# Nanobody design review: a NifU family protein

The target is a NifU family protein from Hyphomicrobiales.

Target sequence, possibly a single domain: MSGLSFDIAASGTDDAPAPDARQVLEALDEVRRRIRAHAGDIEVVSISADREVTLAFTGTCVACPAQAMTVGAAVLPAVEKLAGVRTVSVQGMTVSPASVRRIRAMFG

Starting nanobody, numbered sequentially like the target: QVQLVESGGGLVQPRGSLRLSCAASGFTSSIIFMSWYRQAPGKEREMVSTILWFGGITNYSDSVKGRFTISRDNAKNTVYLHMNSLKPEDTAVYYCNAYTEDSDPWGQGTQVTVSS

Co-folded model of the target and the binder:
Amino acid sequence: MSGLSFDIAASGTDDAPAPDARQVLEALDEVRRRIRAHAGDIEVVSISADREVTLAFTGTCVACPAQAMTVGAAVLPAVEKLAGVRTVSVQGMTVSPASVRRIRAMFG
Amino acid sequence: QVQLVESGGGLVQPRGSLRLSCAASGFTSSIIFMSWYRQAPGKEREMVSTILWFGGITNYSDSVKGRFTISRDNAKNTVYLHMNSLKPEDTAVYYCNAYTEDSDPWGQGTQVTVSS
């Protein structure tokens, strides 16, 4: 599986340039500290000209249920704050998109 | 079979407190989150509170924020709802729900009645 893709809700900043990796990592700084407490991490794999940010889960806790919780509750809201992001793709997911959507709905 | 068993309901006076418990057993997949819902007579079932099993992030309906606290004990596979400052409007059957990749089981419900 290459990953899961999420369309970011459009905002008044659709014209903004794609972020660079530094901006994405800064937005994820707090999330990454939480993930590392469970022997995992999340990395920026690529940022395309089409404003697609590709992330990957790494580490020994990648297969645990924390991935869906992390993506839905923390990762997507953090990346959604960045101007210039159209799509977020997450590699290394072992949980369904339905579970991620459900977590996002329940936790905001 | 996944089973959820609620307990702790009862009759309580306004401004009183109760603690609900929901013990979970029989999982084939890990719990992703657990939630409390309630349903008053003549109303639709509504979410009260939810907690991510890993990491412990919580959410609450506006009607209970500041009065109710959800917590969990991972070792016992148990979720709790600490209900304080109870109002007659909190009278309902309270249901425990768990979400896993494989299933979305519900408990049988426990009655909470707030009356003078």

Every structure and binding effect described here is a computed prediction, with no laboratory measurement behind it.

## CDR2 and the target's nonpolar surface

Trial 1 makes two replacements in the binder, L to T at position 52 in CDR2 and Y to Q at position 99 in CDR3, and is predicted to diminish binding sharply. The comparison is with the incumbent, the best design so far, which here is the starting nanobody and stays so. Its L52 rests against the target's M69 and F107, while its Y99 lies along the target's S99 and R102 and hydrogen bonds to that serine. The variant has no reliable placement on the target. Both new side chains offer less nonpolar surface, a plausible cost that cannot be divided between them.

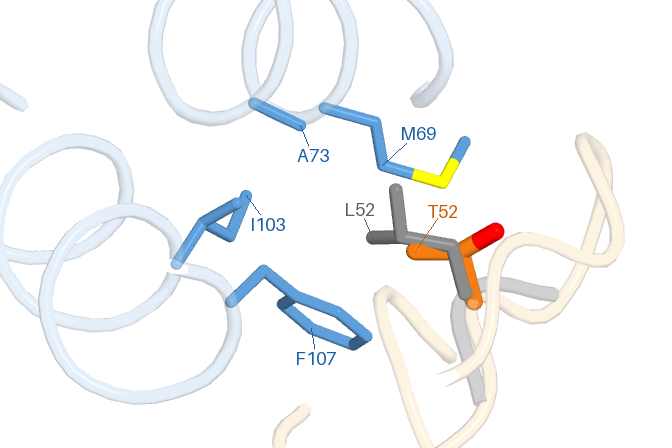
L to T at position 52, overlaid on the incumbent's pose near target M69 and F107, with the old side chain in gray, the new one in orange and target residues in blue. Dashes in these pictures mark polar contacts in a single prediction; the discussion ignores those that don't recur across predictions.

Trial 2 pairs T to I at position 50 with L to M at position 52, and is predicted to diminish binding. In the incumbent, these CDR2 residues share the target's F107, with T50 also meeting M106 and L52 meeting M69. The new residues suit a greasy surface in principle, yet the resulting pose is uncertain. Shape may matter here, since isoleucine is bulkier than threonine and methionine is more flexible than leucine. Neither is kept.

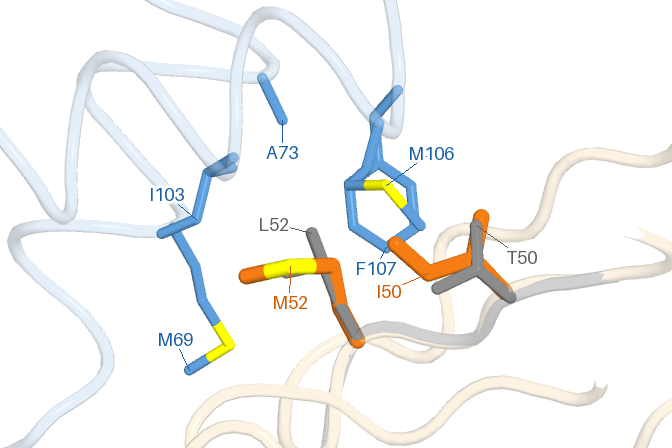
T to I at position 50 and L to M at position 52, laid onto the incumbent's pose beside target M69, M106 and F107.

In trial 3, CDR2 takes I to L at position 57 and T to D at position 58, which together are predicted to diminish binding. Both original residues only graze the target's F107, and the variant cannot be placed with confidence. Such light contacts do not explain the result, although losing two beta-branched residues could unsettle the binder's own strand. The incumbent stands.

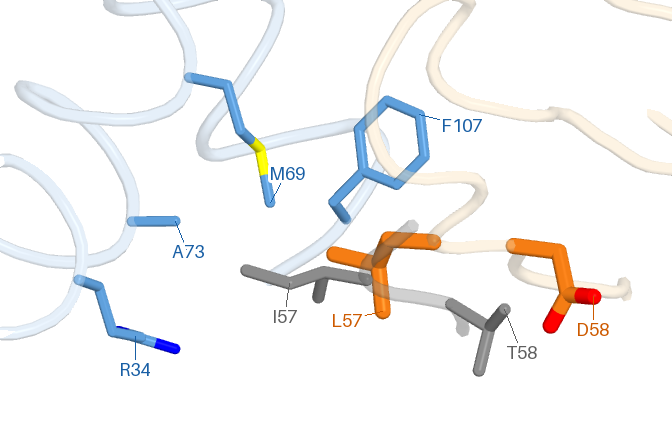
I to L at position 57 and T to D at position 58, with target R34, M69, A73 and F107.

## The aromatic side chains and their neighbors

Trial 4 tests a single CDR1 replacement, F to A at position 33. It is predicted to diminish binding and is dropped. The binder's F33 spreads across R102, I103, M106 and F107 of the target, covering successive turns of a helix. A methyl group cannot span that surface, which probably explains why no convincing complex emerges with alanine.

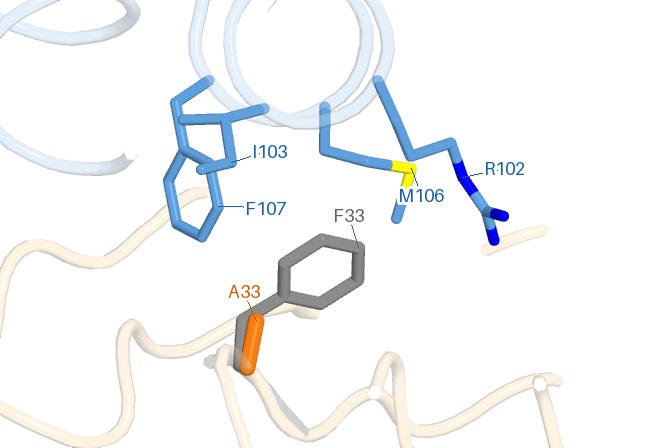
F to A at position 33, superimposed on the incumbent's pose against target R102, I103, M106 and F107.

Y to F at position 99, the only replacement in trial 5, is likewise predicted to diminish binding. Phenylalanine retains the ring that lies against the target's S99 and R102 but lacks the hydroxyl available for hydrogen bonding to the serine. The variant's pose is doubtful, suggesting that a ring alone is not enough at this polar spot in the starting design. The binder keeps Y99.

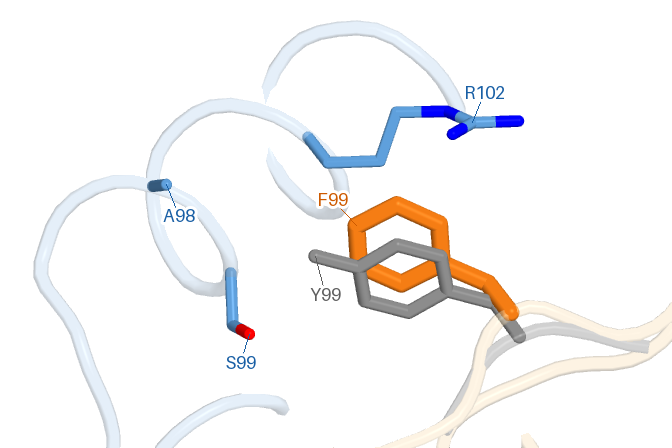
Y to F at position 99, laid onto the incumbent's pose next to target A98, S99 and R102.

Trial 6 combines L to I at position 52 with F to V at position 54, and the pair is predicted to diminish binding. The incumbent's L52 bridges the target's M69 and F107, and its F54 covers A66 and M69. Both replacements branch close to the backbone, and valine is much shorter than phenylalanine, so CDR2 may no longer fit around the target's methionine. There is no dependable pose to confirm this, and both are discarded.

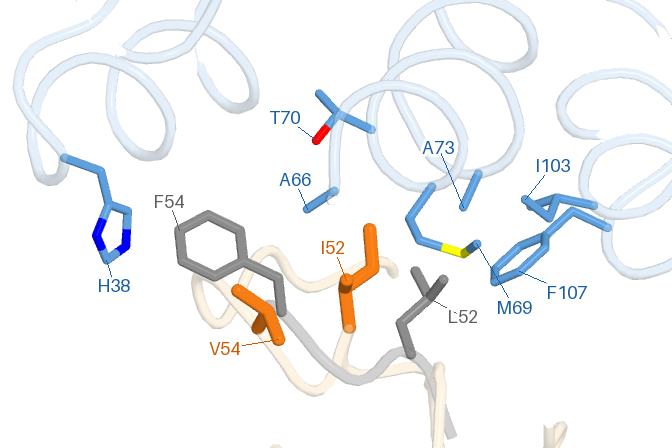
L to I at position 52 and F to V at position 54, among target residues including A66, M69 and F107.

For trial 7, the replacements are S to G at position 35 in CDR1 and Y to P at position 99 in CDR3. They are predicted to diminish binding, leaving the incumbent in place. The binder's S35 makes only a glancing contact with the target's M106, whereas Y99 supplies both a ring and a hydrogen bond at the target's S99. Proline offers neither and restricts the backbone, while glycine loosens it. Either replacement could account for the unresolved binding mode.

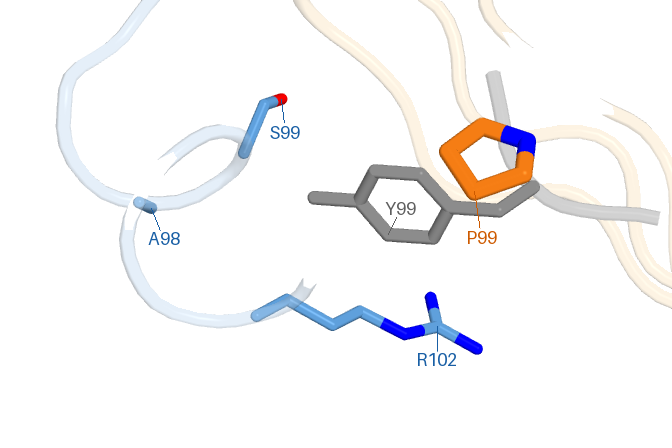
Y to P at position 99, shown with target A98, S99 and R102.

Trial 8 brings together F to V at position 33 and Y to Q at position 99, which are predicted to diminish binding greatly. This removes both binder rings that flank the target's R102, including the one that extends over I103, M106 and F107. No trustworthy pose remains, and neither replacement is retained. The result agrees with trials 4 and 5 and suggests that this target helix favors broad, flat partners.

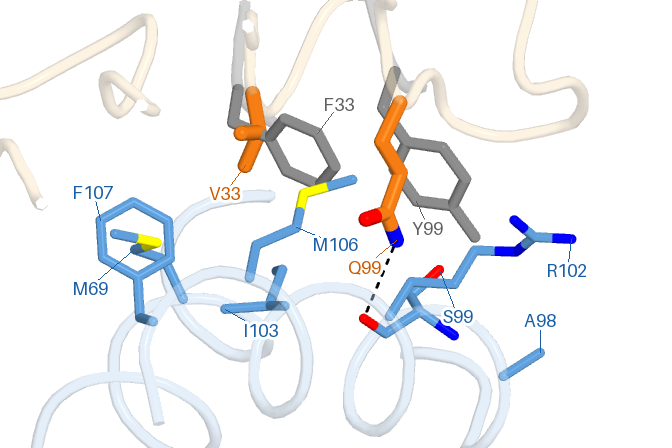
F to V at position 33 and Y to Q at position 99, facing the target stretch from A98 to F107, with M69 also drawn.

## The fringe of the site and the CDR3 loop

Trial 9 makes one CDR2 replacement, I to L at position 51, and is predicted to diminish binding. The binder's I51 scarcely reaches the target's F107, and leucine is of the same size and similarly nonpolar. Even so, the variant's position on the target becomes uncertain. The contacts offer no explanation, and the incumbent is unchanged.

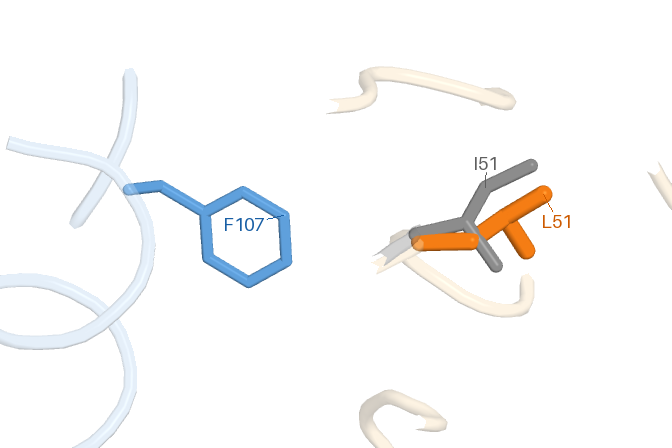
I to L at position 51, overlaid on the incumbent's pose near target F107.

T to I at position 58 and E to Q at position 101 make up trial 10, which is predicted to diminish binding and is not carried forward. The binder's T58 is marginal to the target's F107. Its E101, in CDR3, touches the target's V95 and hydrogen bonds to S96, including its backbone, and to S99. An amide is generally a weaker acceptor than a carboxylate, which might loosen this network. With two replacements and no credible pose, the cause stays open.

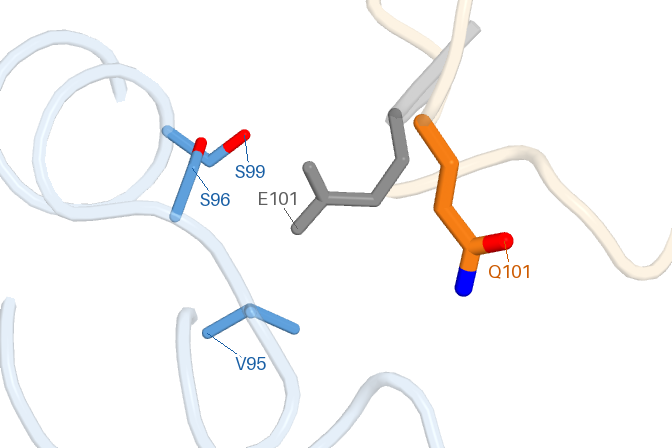
E to Q at position 101, laid onto the incumbent's pose by target V95, S96 and S99.

Trial 11 introduces S to P at position 35 and I to H at position 51, a combination predicted to diminish binding severely. The original residues just brush the target's M106 and F107, respectively, so little direct contact is at stake. Damage to the nanobody's fold is a likelier reason for the lack of a settled pose. Proline interrupts a strand's hydrogen bonding, and histidine puts a polar ring where isoleucine usually faces inward. Both are rejected.

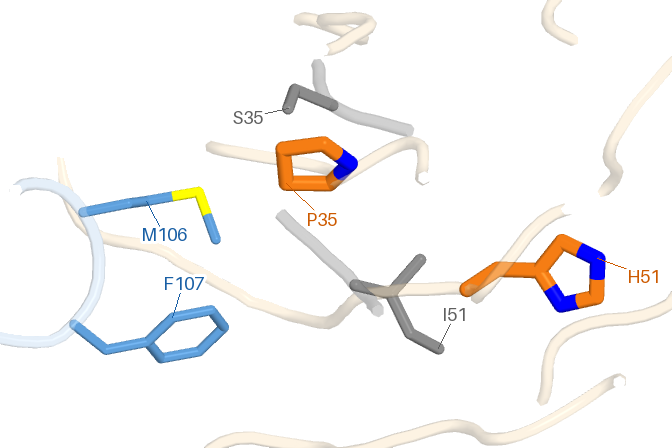
S to P at position 35 and I to H at position 51, with target M106 and F107.

## CDR1 and the helical faces around M69

Trial 12 changes I to Y at position 32 in CDR1. The replacement is predicted to boost binding, and the variant becomes the incumbent. Isoleucine reaches only the target's I103, whereas tyrosine also meets A68, M69 and S99, apparently tying two helical stretches together with one large side chain. The binder's L52 and I57 both gain contact with the target's A73.

In exchange, the binder's Y99 loses its hydrogen bond to the target's S99, and E101 loses its contact with V95 and a hydrogen bond to S96. The wider coverage seems to outweigh these losses, so those CDR3 contacts are not indispensable in every context.

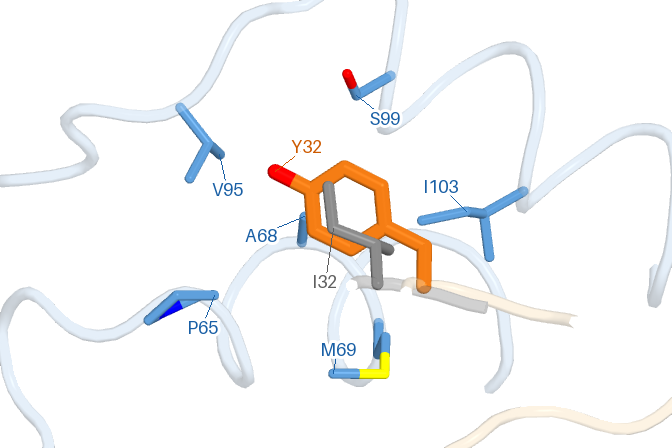
I to Y at position 32, surrounded by target P65, A68, M69, V95, S99 and I103.

In trial 13, I to F at position 57 is predicted to diminish binding. The incumbent's I57 sits against the target's A73 and F107. Phenylalanine holds on to F107 but trades A73 for R34 and A74. Meanwhile, the binder's Y32 loses the target's A68, and L52 loses A73. With these neighbors, the larger ring appears to gain its contacts at the expense of the fit elsewhere, and I57 stays.

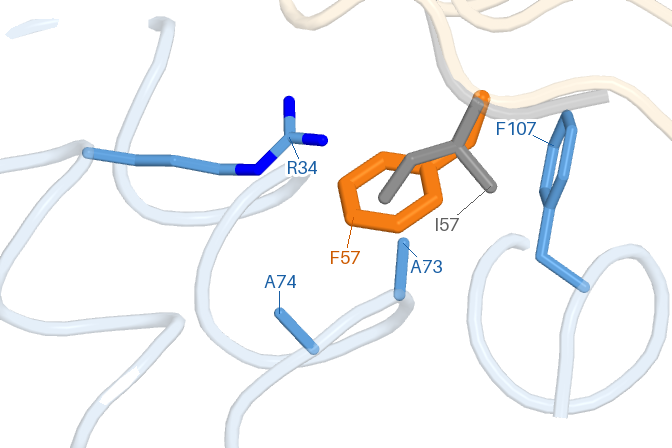
I to F at position 57, beside target R34, A73, A74 and F107.

## The polar rim at R34, H38 and R102

Trial 14 joins G to P at position 55 in CDR2 with D to E at position 104 in CDR3. Together they are predicted to boost binding, and both enter the incumbent. Glycine hardly contacts the target's R34, while proline nestles against it and may also stiffen the turn. The binder's D104, which forms a salt bridge with the target's R102 in the starting design, has by now almost lost touch with it. Glutamate, one methylene longer, restores the bridge.

Elsewhere, the binder's F54 picks up the target's H38, while L52 and I57 slip away from A73. Each replacement adds a plausible interaction, but neither is tested alone.

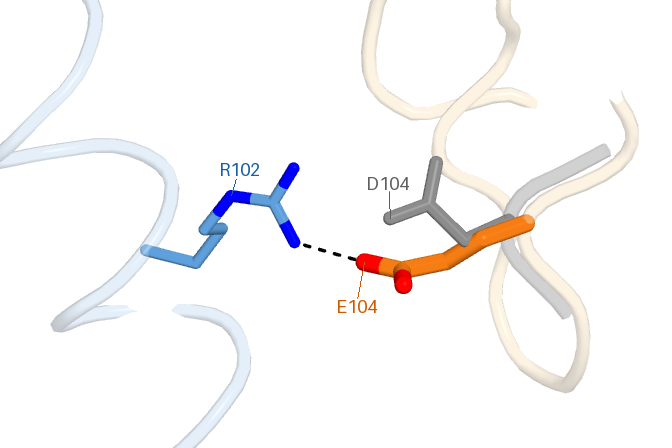
D to E at position 104, opposite target R102.

Trial 15 applies T to S at position 50 and F to Y at position 54, and this CDR2 pair is predicted to boost binding. Serine preserves threonine's contacts with the target's M106 and F107 despite having one methyl group fewer. Tyrosine stays against the target's M69 and adds a hydrogen bond to H38, which phenylalanine merely touches. The binder's N59 also regains contact with the target's F107. A hydroxyl next to a histidine is an appealing explanation, though the smaller residue at 50 may contribute too. Both are carried forward.

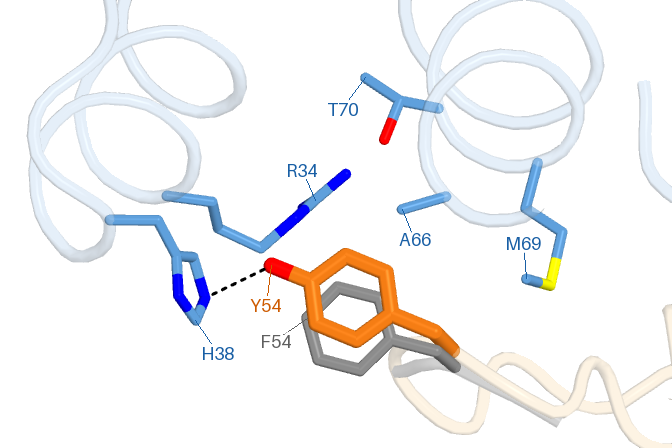
F to Y at position 54, with target R34, H38, A66, M69 and T70.

Y to F at position 32 and E to R at position 104, tested together in trial 16, are predicted to diminish binding by a wide margin. The incumbent's Y32 now contacts the target's P65 as well as A68, M69, S99 and I103, and its E104 pairs with R102. The variant yields no reliable complex. Arginine swaps an attractive charge for a repulsive one, making it the natural suspect, but the missing hydroxyl at 32 cannot be ruled out. The incumbent keeps both residues.

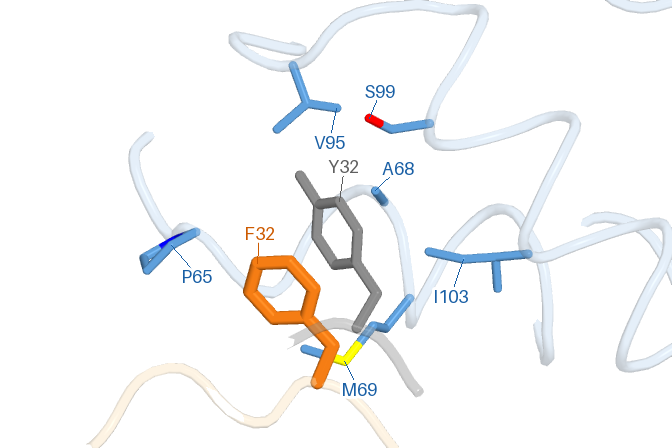
Y to F at position 32, among target P65, A68, M69, V95, S99 and I103.

## The surface around A73, M106 and F107

Trial 17 combines I to L at position 51 with I to F at position 57. The two are predicted to boost binding and are adopted. Like isoleucine, L51 only skims the target's F107. At 57, faint contacts with the target's A73 and F107 give way to a ring seated on A73, whose small side chain leaves room for a bulky partner.

Each replacement alone is predicted to diminish binding in an earlier incumbent, in trials 9 and 13. They may need each other, or the intervening replacements may have changed how CDR2 sits. The trials do not distinguish these possibilities.

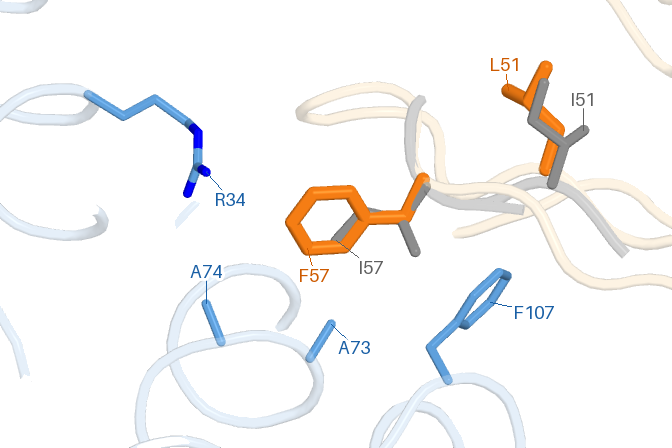
I to L at position 51 and I to F at position 57, near target R34, A73, A74 and F107.

Trial 18 installs F to Y at position 33 and S to Y at position 50, which are predicted to diminish binding drastically. The incumbent's F33 and S50 both meet the target's M106 and F107, with F33 also covering R102 and I103. Adding a hydroxyl to one and a whole ring to the other probably crowds this shared, largely nonpolar patch. The variant has no well-defined pose to show which is at fault, and it is set aside.

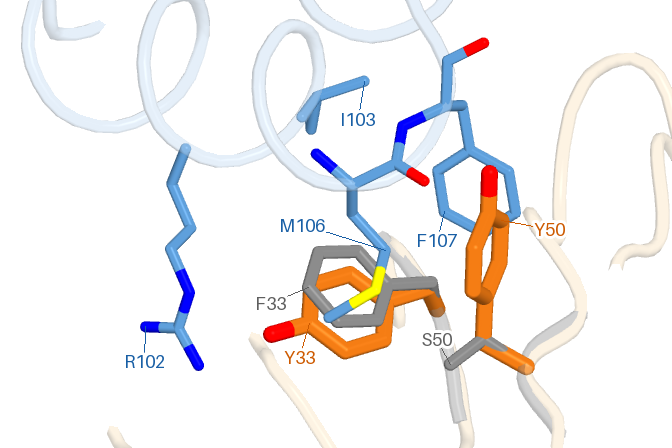
F to Y at position 33 and S to Y at position 50, superimposed on the incumbent's pose at target R102, I103, M106 and F107.

With S to T at position 50 and F to I at position 57, trial 19 restores two starting residues and is predicted to diminish binding. Threonine meets the target's M106 and F107 just as serine does. Isoleucine contacts F107 in place of A73, and the binder's N59 loses its hold on F107. This suggests that S50 and F57 together seat CDR2 better in the present context, without showing which matters more. The incumbent stays.

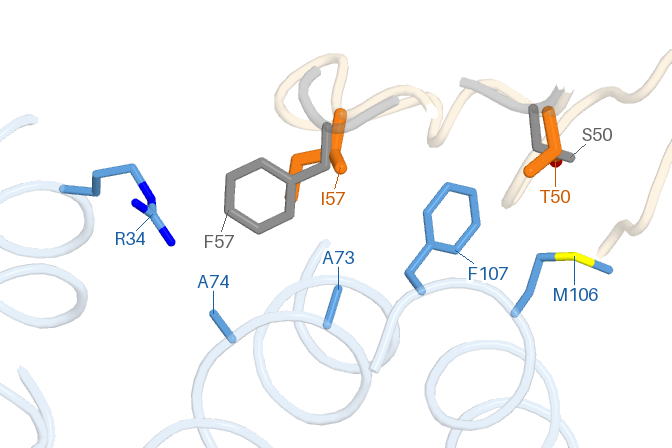
S to T at position 50 and F to I at position 57, with target R34, A73, A74, M106 and F107.

## What this target wants from a binder

The best design overall comes from trial 17 and differs from the start by Y32, S50, L51, Y54, P55, F57 and E104. It is predicted to bind far better than the starting nanobody, with a confidently modelled interface.

Its sequence: QVQLVESGGGLVQPRGSLRLSCAASGFTSSIYFMSWYRQAPGKEREMVSSLLWYPGFTNYSDSVKGRFTISRDNAKNTVYLHMNSLKPEDTAVYYCNAYTEDSEPWGQGTQVTVSS

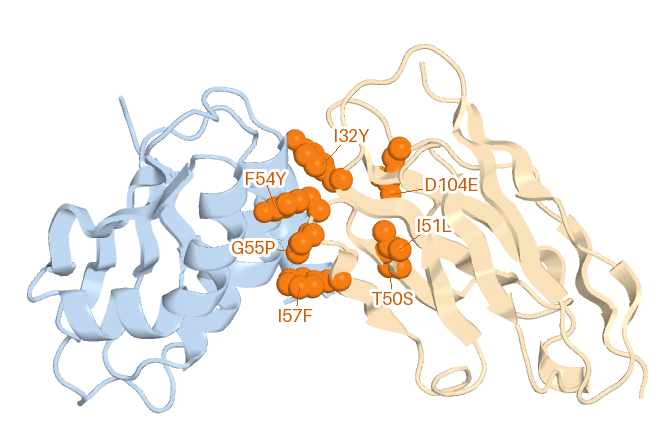
The whole final complex, with the target in pale blue, the binder in pale orange and the side chains that differ from the start as orange spheres.

The predictions favor close, well-shaped coverage of the target's M69, I103, M106 and F107. In the binder, that means phenylalanine at 33, leucine at 52 and a small residue at 50, with N59 touching the target's F107 and hydrogen bonding to the backbone of M106. Tyrosine at 32 has the clearest individual support among the additions, bridging the target's P65, A68 and M69 to S99 and I103.

At the rim, the predictions favor side chains matched to polar partners. The binder's Y54 hydrogen bonds to the target's H38 while touching R34, A66 and M69, and P55 rests against R34. The binder's Y99 again hydrogen bonds to the target's S99 in the final model, and E104 forms a salt bridge with R102. The binder's F57, over the target's A73, is favored alongside L51 and the other retained replacements, and should not be assumed to transfer alone.

The predictions weigh against cutting back the binder's ring at 33 or removing the hydroxyl at 99. With less certainty, because these replacements come in pairs, they also disfavor bulk at 50, substitutes for leucine at 52, a small residue at 54, proline at 35, histidine at 51 and a positive charge at 104.